Biochemist: The starting design is a nanobody against a JmjC domain-containing protein from Sclerotinia nivalis.

Target: MHYWMEREIYTFTRILLTHALPGSISGWHMNNMGYVTVVLIQGNPGDFKLWPTAETGHLDKERQKEIWLDFGRSGAGWCPPLDVKIMVYELQSGDIMLMMPGAIHTPMTPTPCLLFGMTRP

Starting nanobody: QVQLAESGGGLVQPGGSLRLSCSASGGIFRILYMGWYRQAPGKQRELVASIILIGSDRTNYADSVKGRFTISRDNVEKRVYLEMNNLKPEDTAVYYCNALTIMGPYWGQGTQVTVSS

Co-folded model of the target and the binder:
């Protein structure tokens, strides 16, 4: 806890606790552009989340920028273009995921789980 | 928009069987997950059985129904089934079908299952 008192040291900027209703979706959103996010899932044995993520690495840089601008303009109503690849990750209780800066994703909650999220600049 | 319709509920004696069906219509996005949930009066809605439709089908069951219930699908008709065997009074609830796509969750209206003498 003491090291976030240091101005020159990178620390986690936020710890997030969220609880979503069963059978729900969070909606498309993006974490902060400069931050890697560590995500930990906690629930009962057998609980899980699905994690659809927009992948654009197969597209050229100009197209990637267009997609990011389209997302920023659209917000929660974003509909991924057909040339965006959607990867779906399954996270079990106790799993840890590292999410790269700028990942556009829409977590799904088949069963209730606690989500612990921390971001690092 | 995706619309879900459940059918196959009803009244059955303990030890009996029912087969629930959930049909999906409309929508242009691939359904990634379908689940059967149930809610008894005064209780929270709980997952009963589910199927992940990405890659090889992967099923999951609540402990209380393992060995008695089976979830299966028919992708040609966009239909999911819940075969319920050896039903117990504790299985009495409204059963709901849920489907998840990248654009939103969808729920059916529910079908009543009553297990009673």

How does it sit?

Structural biologist: Every structure and effect here is predicted, not measured. Numbering runs sequentially along each chain, not by an antibody scheme. In the binder's CDR3, Asn98 and Ile102 hydrogen-bond to target Gly23 and Trp28 respectively, and Leu100 lies against target Gly23 and Met108. In CDR1, Leu32 touches target Met108, and Tyr33 meets target Phe48, Leu50 and Pro110. CDR2's Arg58 forms a salt bridge with target Glu90. Framework residues join in too, including Tyr37 and Leu47.

Biochemist: In the first trial, do the binder replacements p.Gly55Asp and p.Pro105Gly improve binding?

Structural biologist: Yes, predicted binding improves, making this the current lead. CDR3's Pro105 rests on target Ile25, which glycine only grazes, while CDR2 position 55 has no stable contact either way. Binder Leu32 gains target Pro52. Glycine may let the loop settle differently, but neither replacement is tested alone.

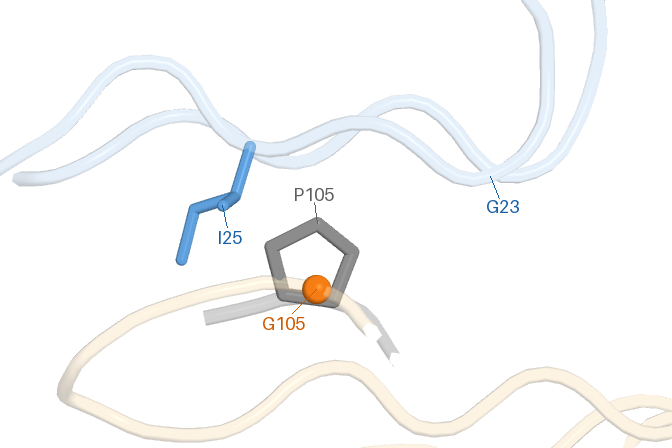
Binder p.Pro105Gly near target Gly23 and Ile25, with the old residue gray, the new orange and the target's blue. These views use one predicted model apiece and draw its polar contacts as dashes; the discussion ignores those that don't recur across predictions.

Biochemist: Is the binder worse than the current lead after p.Arg58Thr and p.Ile102Phe?

Structural biologist: Yes, it is predicted to bind worse. Short, neutral threonine loses the salt bridge to target Glu90. Phenylalanine spreads over target Trp28, Pro80, Ile86 and Thr106 but lacks the backbone hydrogen bond to Trp28. Either loss could matter.

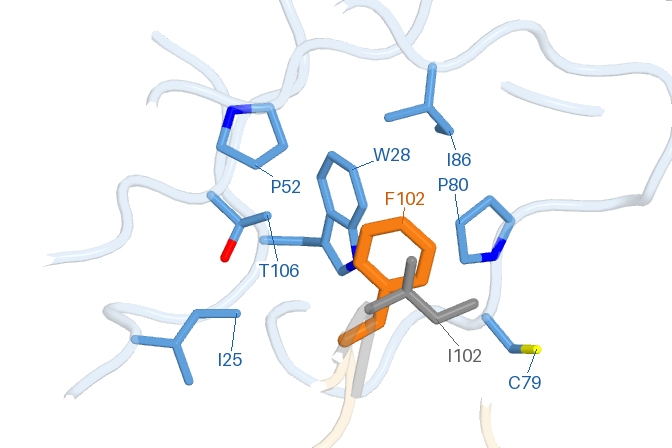
Binder p.Ile102Phe among target Trp28, Pro80, Ile86 and Thr106.

Biochemist: Should p.Tyr33Trp with p.Ile52Val be avoided?

Structural biologist: Not necessarily; the pair is computed to be neutral, and the lead stands. The larger ring keeps target Leu50 and Pro110 and adds Met108, which binder Leu32 loses. In CDR2, valine trades target Leu50 for Val88. Hydrophobic contact seems merely redistributed.

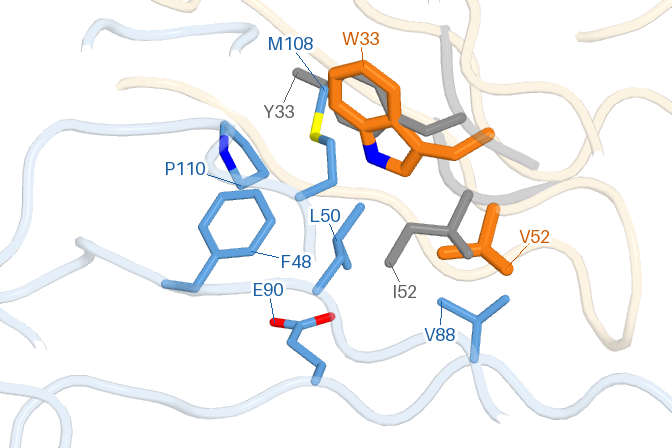
Binder p.Tyr33Trp and p.Ile52Val beside target Leu50, Val88, Met108 and Pro110.

Biochemist: Would you keep or drop p.Arg30Phe with p.Gly105Thr?

Structural biologist: Drop it; predicted binding suffers badly. In the lead, CDR1's Arg30 only brushes target Ile86, as binder Gly105 does target Ile25. The variant cannot be placed reliably, and such faint contacts don't explain why.

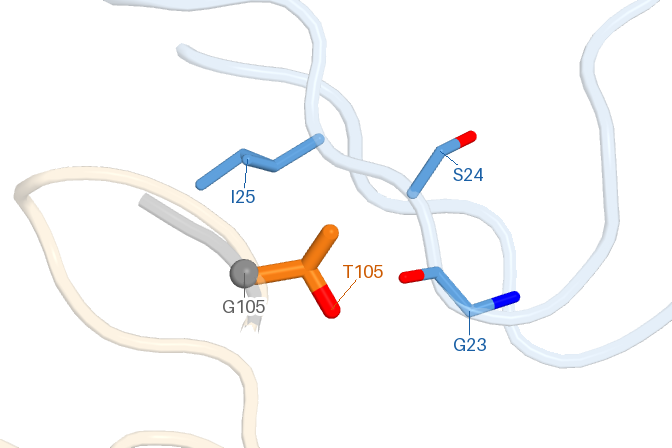
Binder p.Gly105Thr, overlaid on the lead's pose, near target Gly23, Ser24 and Ile25.

Biochemist: Is p.Leu32Lys with p.Gly105Leu an improvement?

Structural biologist: No, a large predicted regression, with no dependable pose. Binder Leu32 sits against target Pro52, Ile86 and Met108, a nonpolar patch likely to disfavor lysine's charge. However, this trial and the previous one both replace binder Gly105, so lost flexibility may contribute.

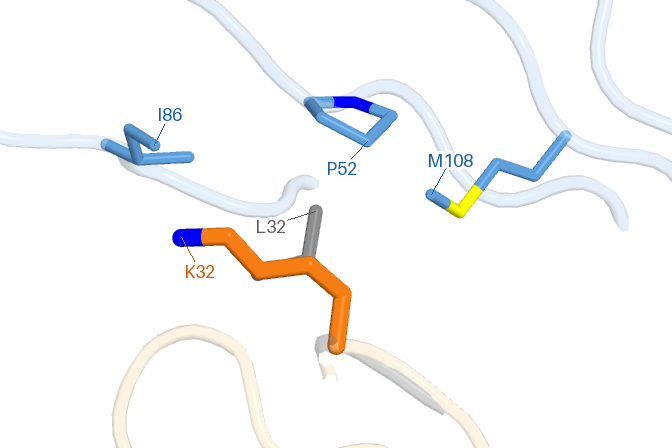
Binder p.Leu32Lys, overlaid on the lead's pose, by target Pro52, Ile86 and Met108.

Biochemist: Does the binder fare worse with p.Tyr33Thr and p.Ile102Lys?

Structural biologist: Yes, far worse in the prediction, and its placement is uncertain. Threonine removes the ring lying on target Leu50 and Pro110, while lysine brings charge where isoleucine meets target Pro80. Both plausibly undermine hydrophobic packing.

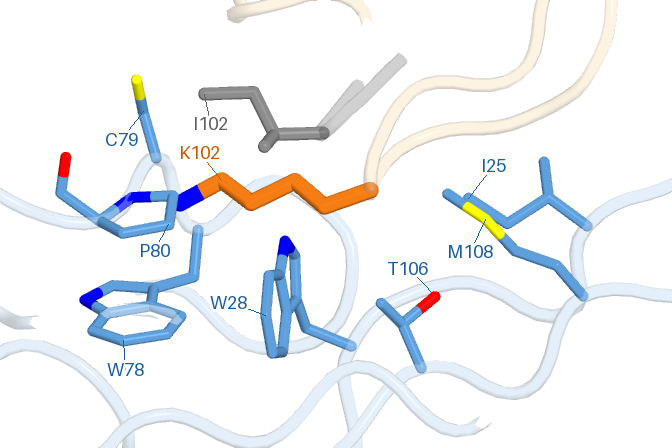
Binder p.Ile102Lys, overlaid on the lead's pose, near target Trp28 and Pro80.

Biochemist: Should p.Ile102Trp be avoided?

Structural biologist: Yes, modelled binding drops. Tryptophan contacts target Trp28, Pro80 and Ile86 but, like phenylalanine, loses the backbone hydrogen bond, and binder Met103 again leaves target Cys79. A bulky ring probably displaces this part of CDR3.

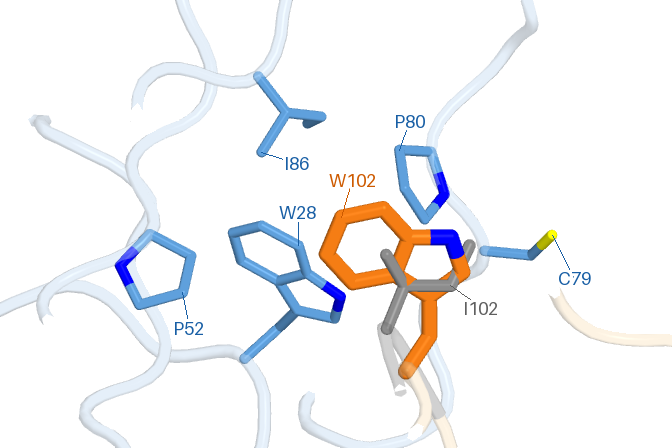
Binder p.Ile102Trp beside target Trp28, Cys79, Pro80 and Ile86.

Biochemist: Would you keep p.Gly104Ser or drop it?

Structural biologist: Keep it; predicted binding improves, and it joins the current lead. This CDR3 position only skims target Ile25 before and after. Binder Phe29 regains target Cys79, a starting contact, while binder Leu32 loses target Pro52. Serine might steady the loop, but the contacts offer no clear explanation.

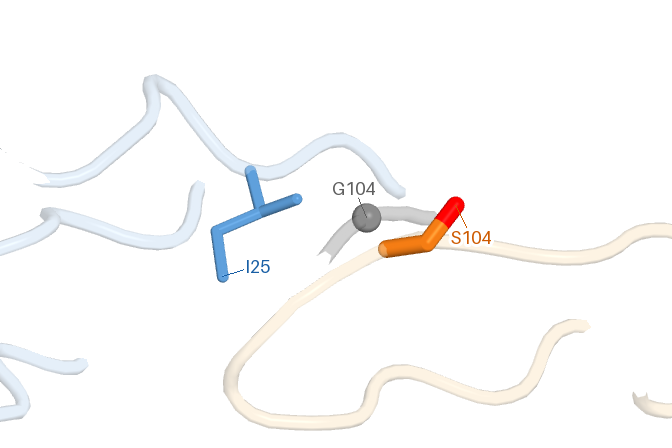
Binder p.Gly104Ser next to target Ile25.

Biochemist: Do p.Tyr33Phe and p.Ile54Val improve on that?

Structural biologist: Yes, a predicted improvement, and both carry forward. Phenylalanine holds target Leu50 and Pro110 without a hydroxyl, and CDR2's Val54 retains target Val88. Binder Tyr37 gains a hydrogen bond to target Gly23's backbone. Binder Arg58 loses its salt bridge, though it hydrogen-bonds to target Val88's backbone. The trimmer side chains may seat better, but their effects can't be separated.

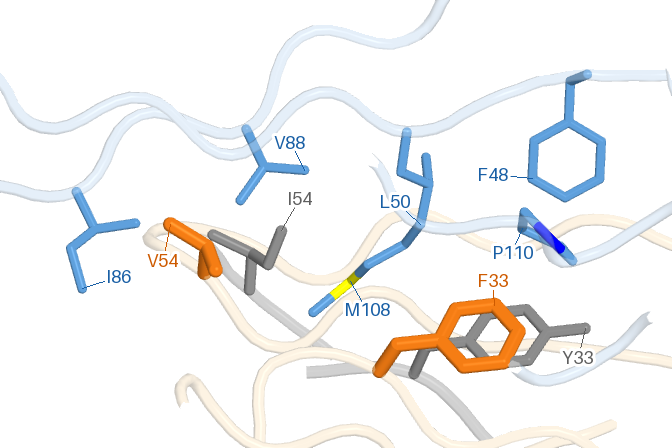
Binder p.Tyr33Phe and p.Ile54Val with target Leu50, Val88 and Pro110.

Biochemist: Is binding worse after p.Ile52Tyr and p.Val54Thr?

Structural biologist: Yes, it is expected to be much worse. Binder Ile52 and Val54 both touch target Val88, and neither replacement does. Tyrosine keeps target Leu50, reaches Phe48 and hydrogen-bonds to Glu90, and the salt bridge returns. These gains apparently cannot offset the lost nonpolar packing.

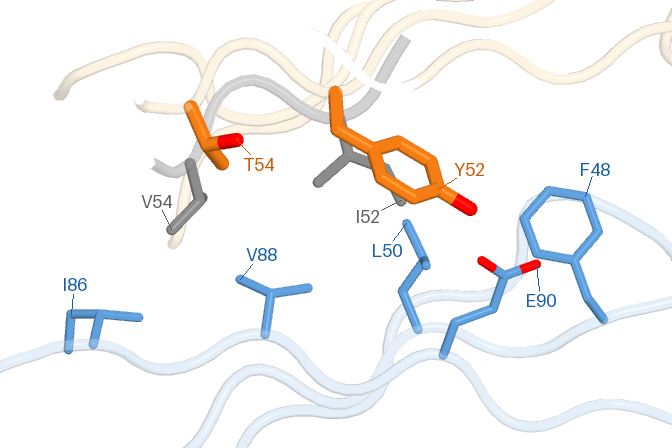
Binder p.Ile52Tyr and p.Val54Thr among target Phe48, Leu50, Val88 and Glu90.

Biochemist: Is p.Thr101Lys one to avoid?

Structural biologist: Yes, predicted binding falls sharply, and no trustworthy pose emerges. CDR3's Thr101 hardly touches target Ile25 and Met108, so lost contacts don't account for it. Lysine's length or positive charge might disturb the loop.

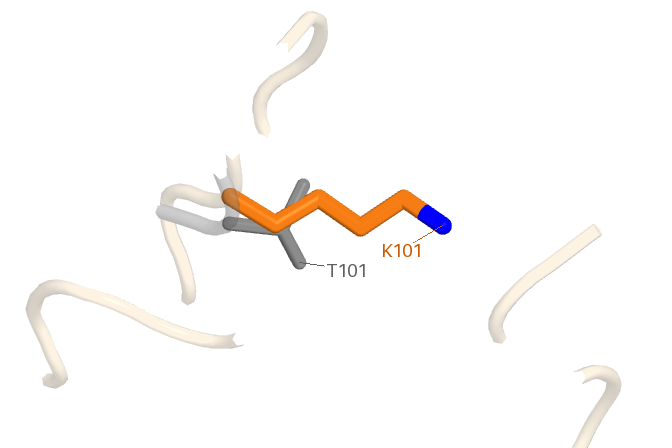
Binder p.Thr101Lys, with no target residue near enough to draw.

Biochemist: Keep or drop p.Ile52Leu with p.Thr101Asp?

Structural biologist: Either way; computed binding hardly shifts, so the lead stays. Leucine keeps target Leu50 but loses Val88, and aspartate remains as peripheral as threonine. Binder Arg58 swaps its backbone partner for the salt bridge with target Glu90, perhaps an even exchange.

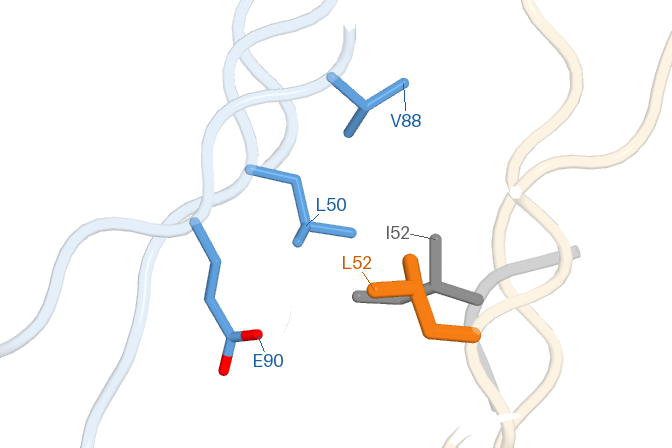
Binder p.Ile52Leu near target Leu50, Val88 and Glu90.

Biochemist: Does p.Arg58Thr with p.Leu100Met represent an improvement?

Structural biologist: No, a predicted regression. Methionine preserves leucine's contacts with target Gly23, Ser24 and Met108 and adds Pro110, but threonine loses the hydrogen bond to target Val88. Both trials containing p.Arg58Thr fare worse, suggesting arginine's reach matters, though neither isolates it.

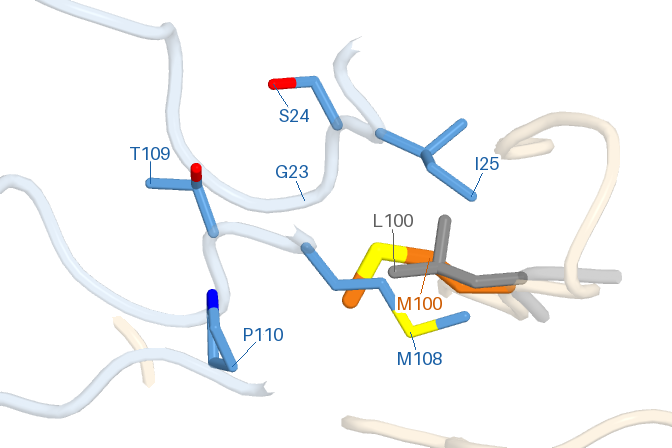
Binder p.Leu100Met beside target Gly23, Ser24, Met108 and Pro110.

Biochemist: Is the binder worse with p.Ser50Glu and p.Arg58Lys?

Structural biologist: Yes, it is modelled as far worse, without a reliable placement. CDR2's Ser50 just brushes target Phe48, so glutamate may push charge against that ring. Lysine stays positive but may not reproduce arginine's hydrogen bond to target Val88.

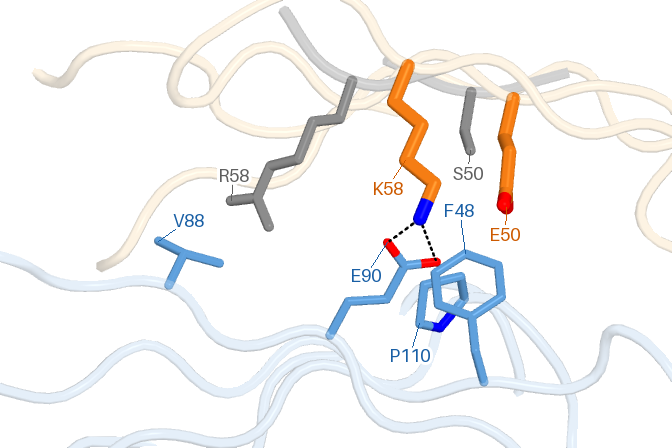
Binder p.Ser50Glu and p.Arg58Lys near target Phe48, Val88 and Glu90.

Biochemist: Should p.Ile52Trp with p.Asn98Tyr be avoided?

Structural biologist: Yes, expected binding drops steeply, and the pose is unresolved. In the lead, Ile52 fits against target Leu50 and Val88, and binder Asn98 hydrogen-bonds to target Gly23's backbone. Large rings could crowd either site, and tyrosine probably sacrifices that bond.

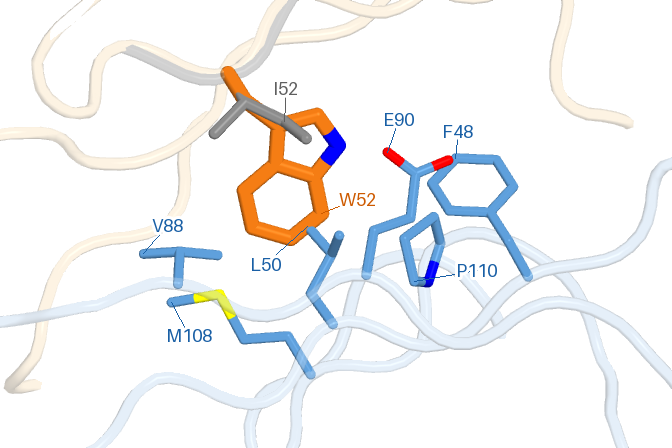
Binder p.Ile52Trp, overlaid on the lead's pose, by target Phe48, Leu50 and Val88.

Biochemist: Would you keep or drop p.Thr101Asp alone?

Structural biologist: Either way; predicted binding is about the same, and the lead retains threonine. Both residues merely graze target Ile25 and Met108, though contacts shuffle elsewhere. This position seems to tolerate a short acidic side chain, unlike lysine's long basic one.

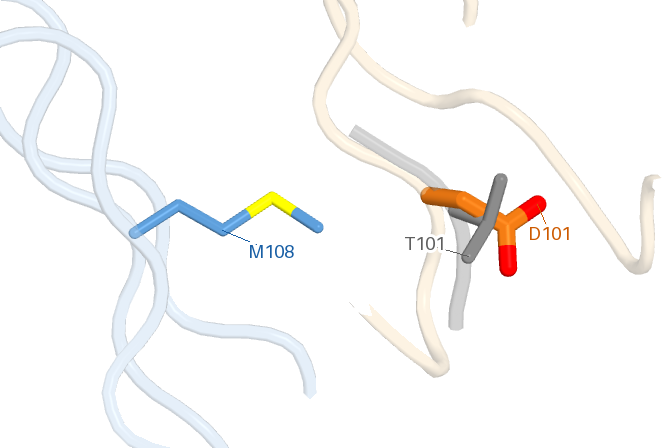
Binder p.Thr101Asp near target Met108.

Biochemist: Do p.Leu100Ser and p.Ser104Phe improve binding?

Structural biologist: No, the predicted regression is large. Serine keeps target Met108 but loses Gly23 and Ser24, while phenylalanine still scarcely reaches target Ile25. Binder Tyr37 and Asn98 both lose their hydrogen bonds to target Gly23, so leucine may help hold that loop in position.

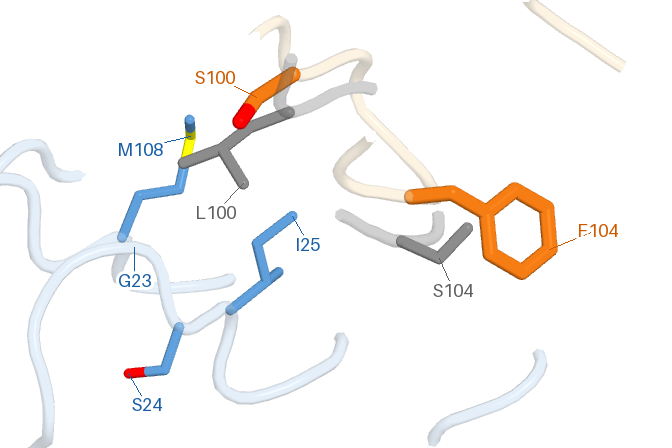
Binder p.Leu100Ser and p.Ser104Phe with target Gly23, Ser24, Ile25 and Met108.

Biochemist: Is the binder worse than the current lead after p.Leu32Val and p.Leu100Gln?

Structural biologist: Yes, its predicted binding is much worse. Valine exchanges target Pro52 for Val88. Glutamine touches target Ile25 and Met108 and hydrogen-bonds to Gly23's backbone, but binder Tyr37 and Asn98 again lose their bonds there. That repetition points to polarity at binder position 100, without isolating it.

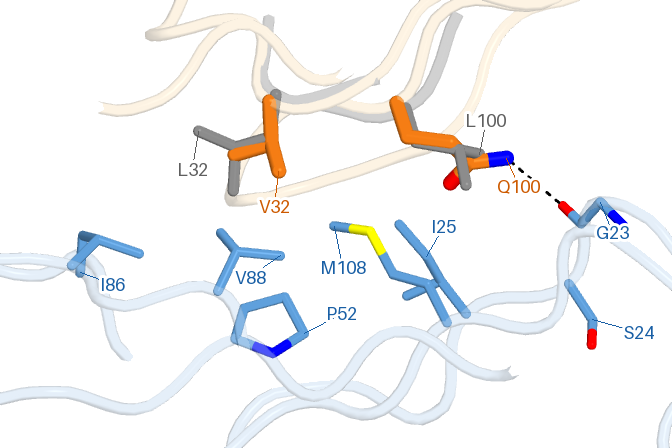
Binder p.Leu32Val and p.Leu100Gln among target Gly23, Pro52, Val88 and Met108.

Biochemist: Which design is best overall?

Structural biologist: The one carrying p.Tyr33Phe, p.Ile54Val, p.Gly55Asp, p.Gly104Ser and p.Pro105Gly. It is predicted to bind far better than the start, with a confidently modelled interface.

Final nanobody: QVQLAESGGGLVQPGGSLRLSCSASGGIFRILFMGWYRQAPGKQRELVASIILVDSDRTNYADSVKGRFTISRDNVEKRVYLEMNNLKPEDTAVYYCNALTIMSGYWGQGTQVTVSS

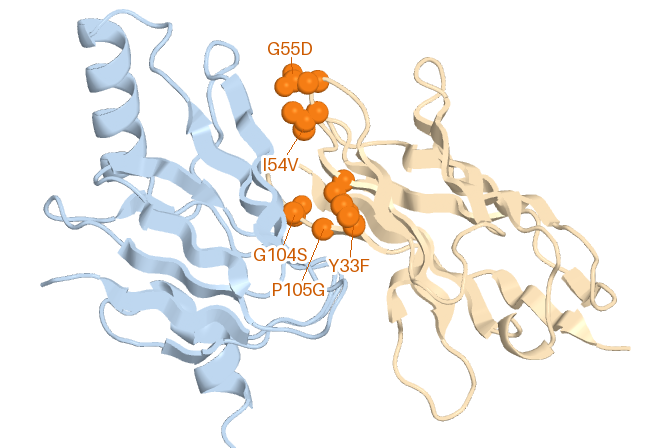
The final complex, with the target pale blue, the binder pale orange and side chains differing from the start as orange spheres.

Biochemist: What does this target want from a binder?

Structural biologist: The predictions favor well-fitted hydrophobic side chains alongside backbone hydrogen bonds. Binder Leu32, an aromatic at 33, and aliphatic residues at 52 and 54 cover target Leu50, Pro52, Val88, Met108 and Pro110. Binder Leu100, Tyr37 and Asn98 hold the loop around target Gly23. Isoleucine at binder position 102 preserves the bond to target Trp28 that aromatics lose. The binder also seems best served by Arg58, even without its salt bridge, and by small residues at 104 and 105.

They disfavor lysine at binder position 101 and tryptophan at 102. Less certainly, because the replacements come in pairs, they disfavor charge at 32, 50 or 102, large rings at 52 or 98, threonine at 33, 54 or 58, and polar residues at 100. Extra contacts alone do not ensure better predicted binding.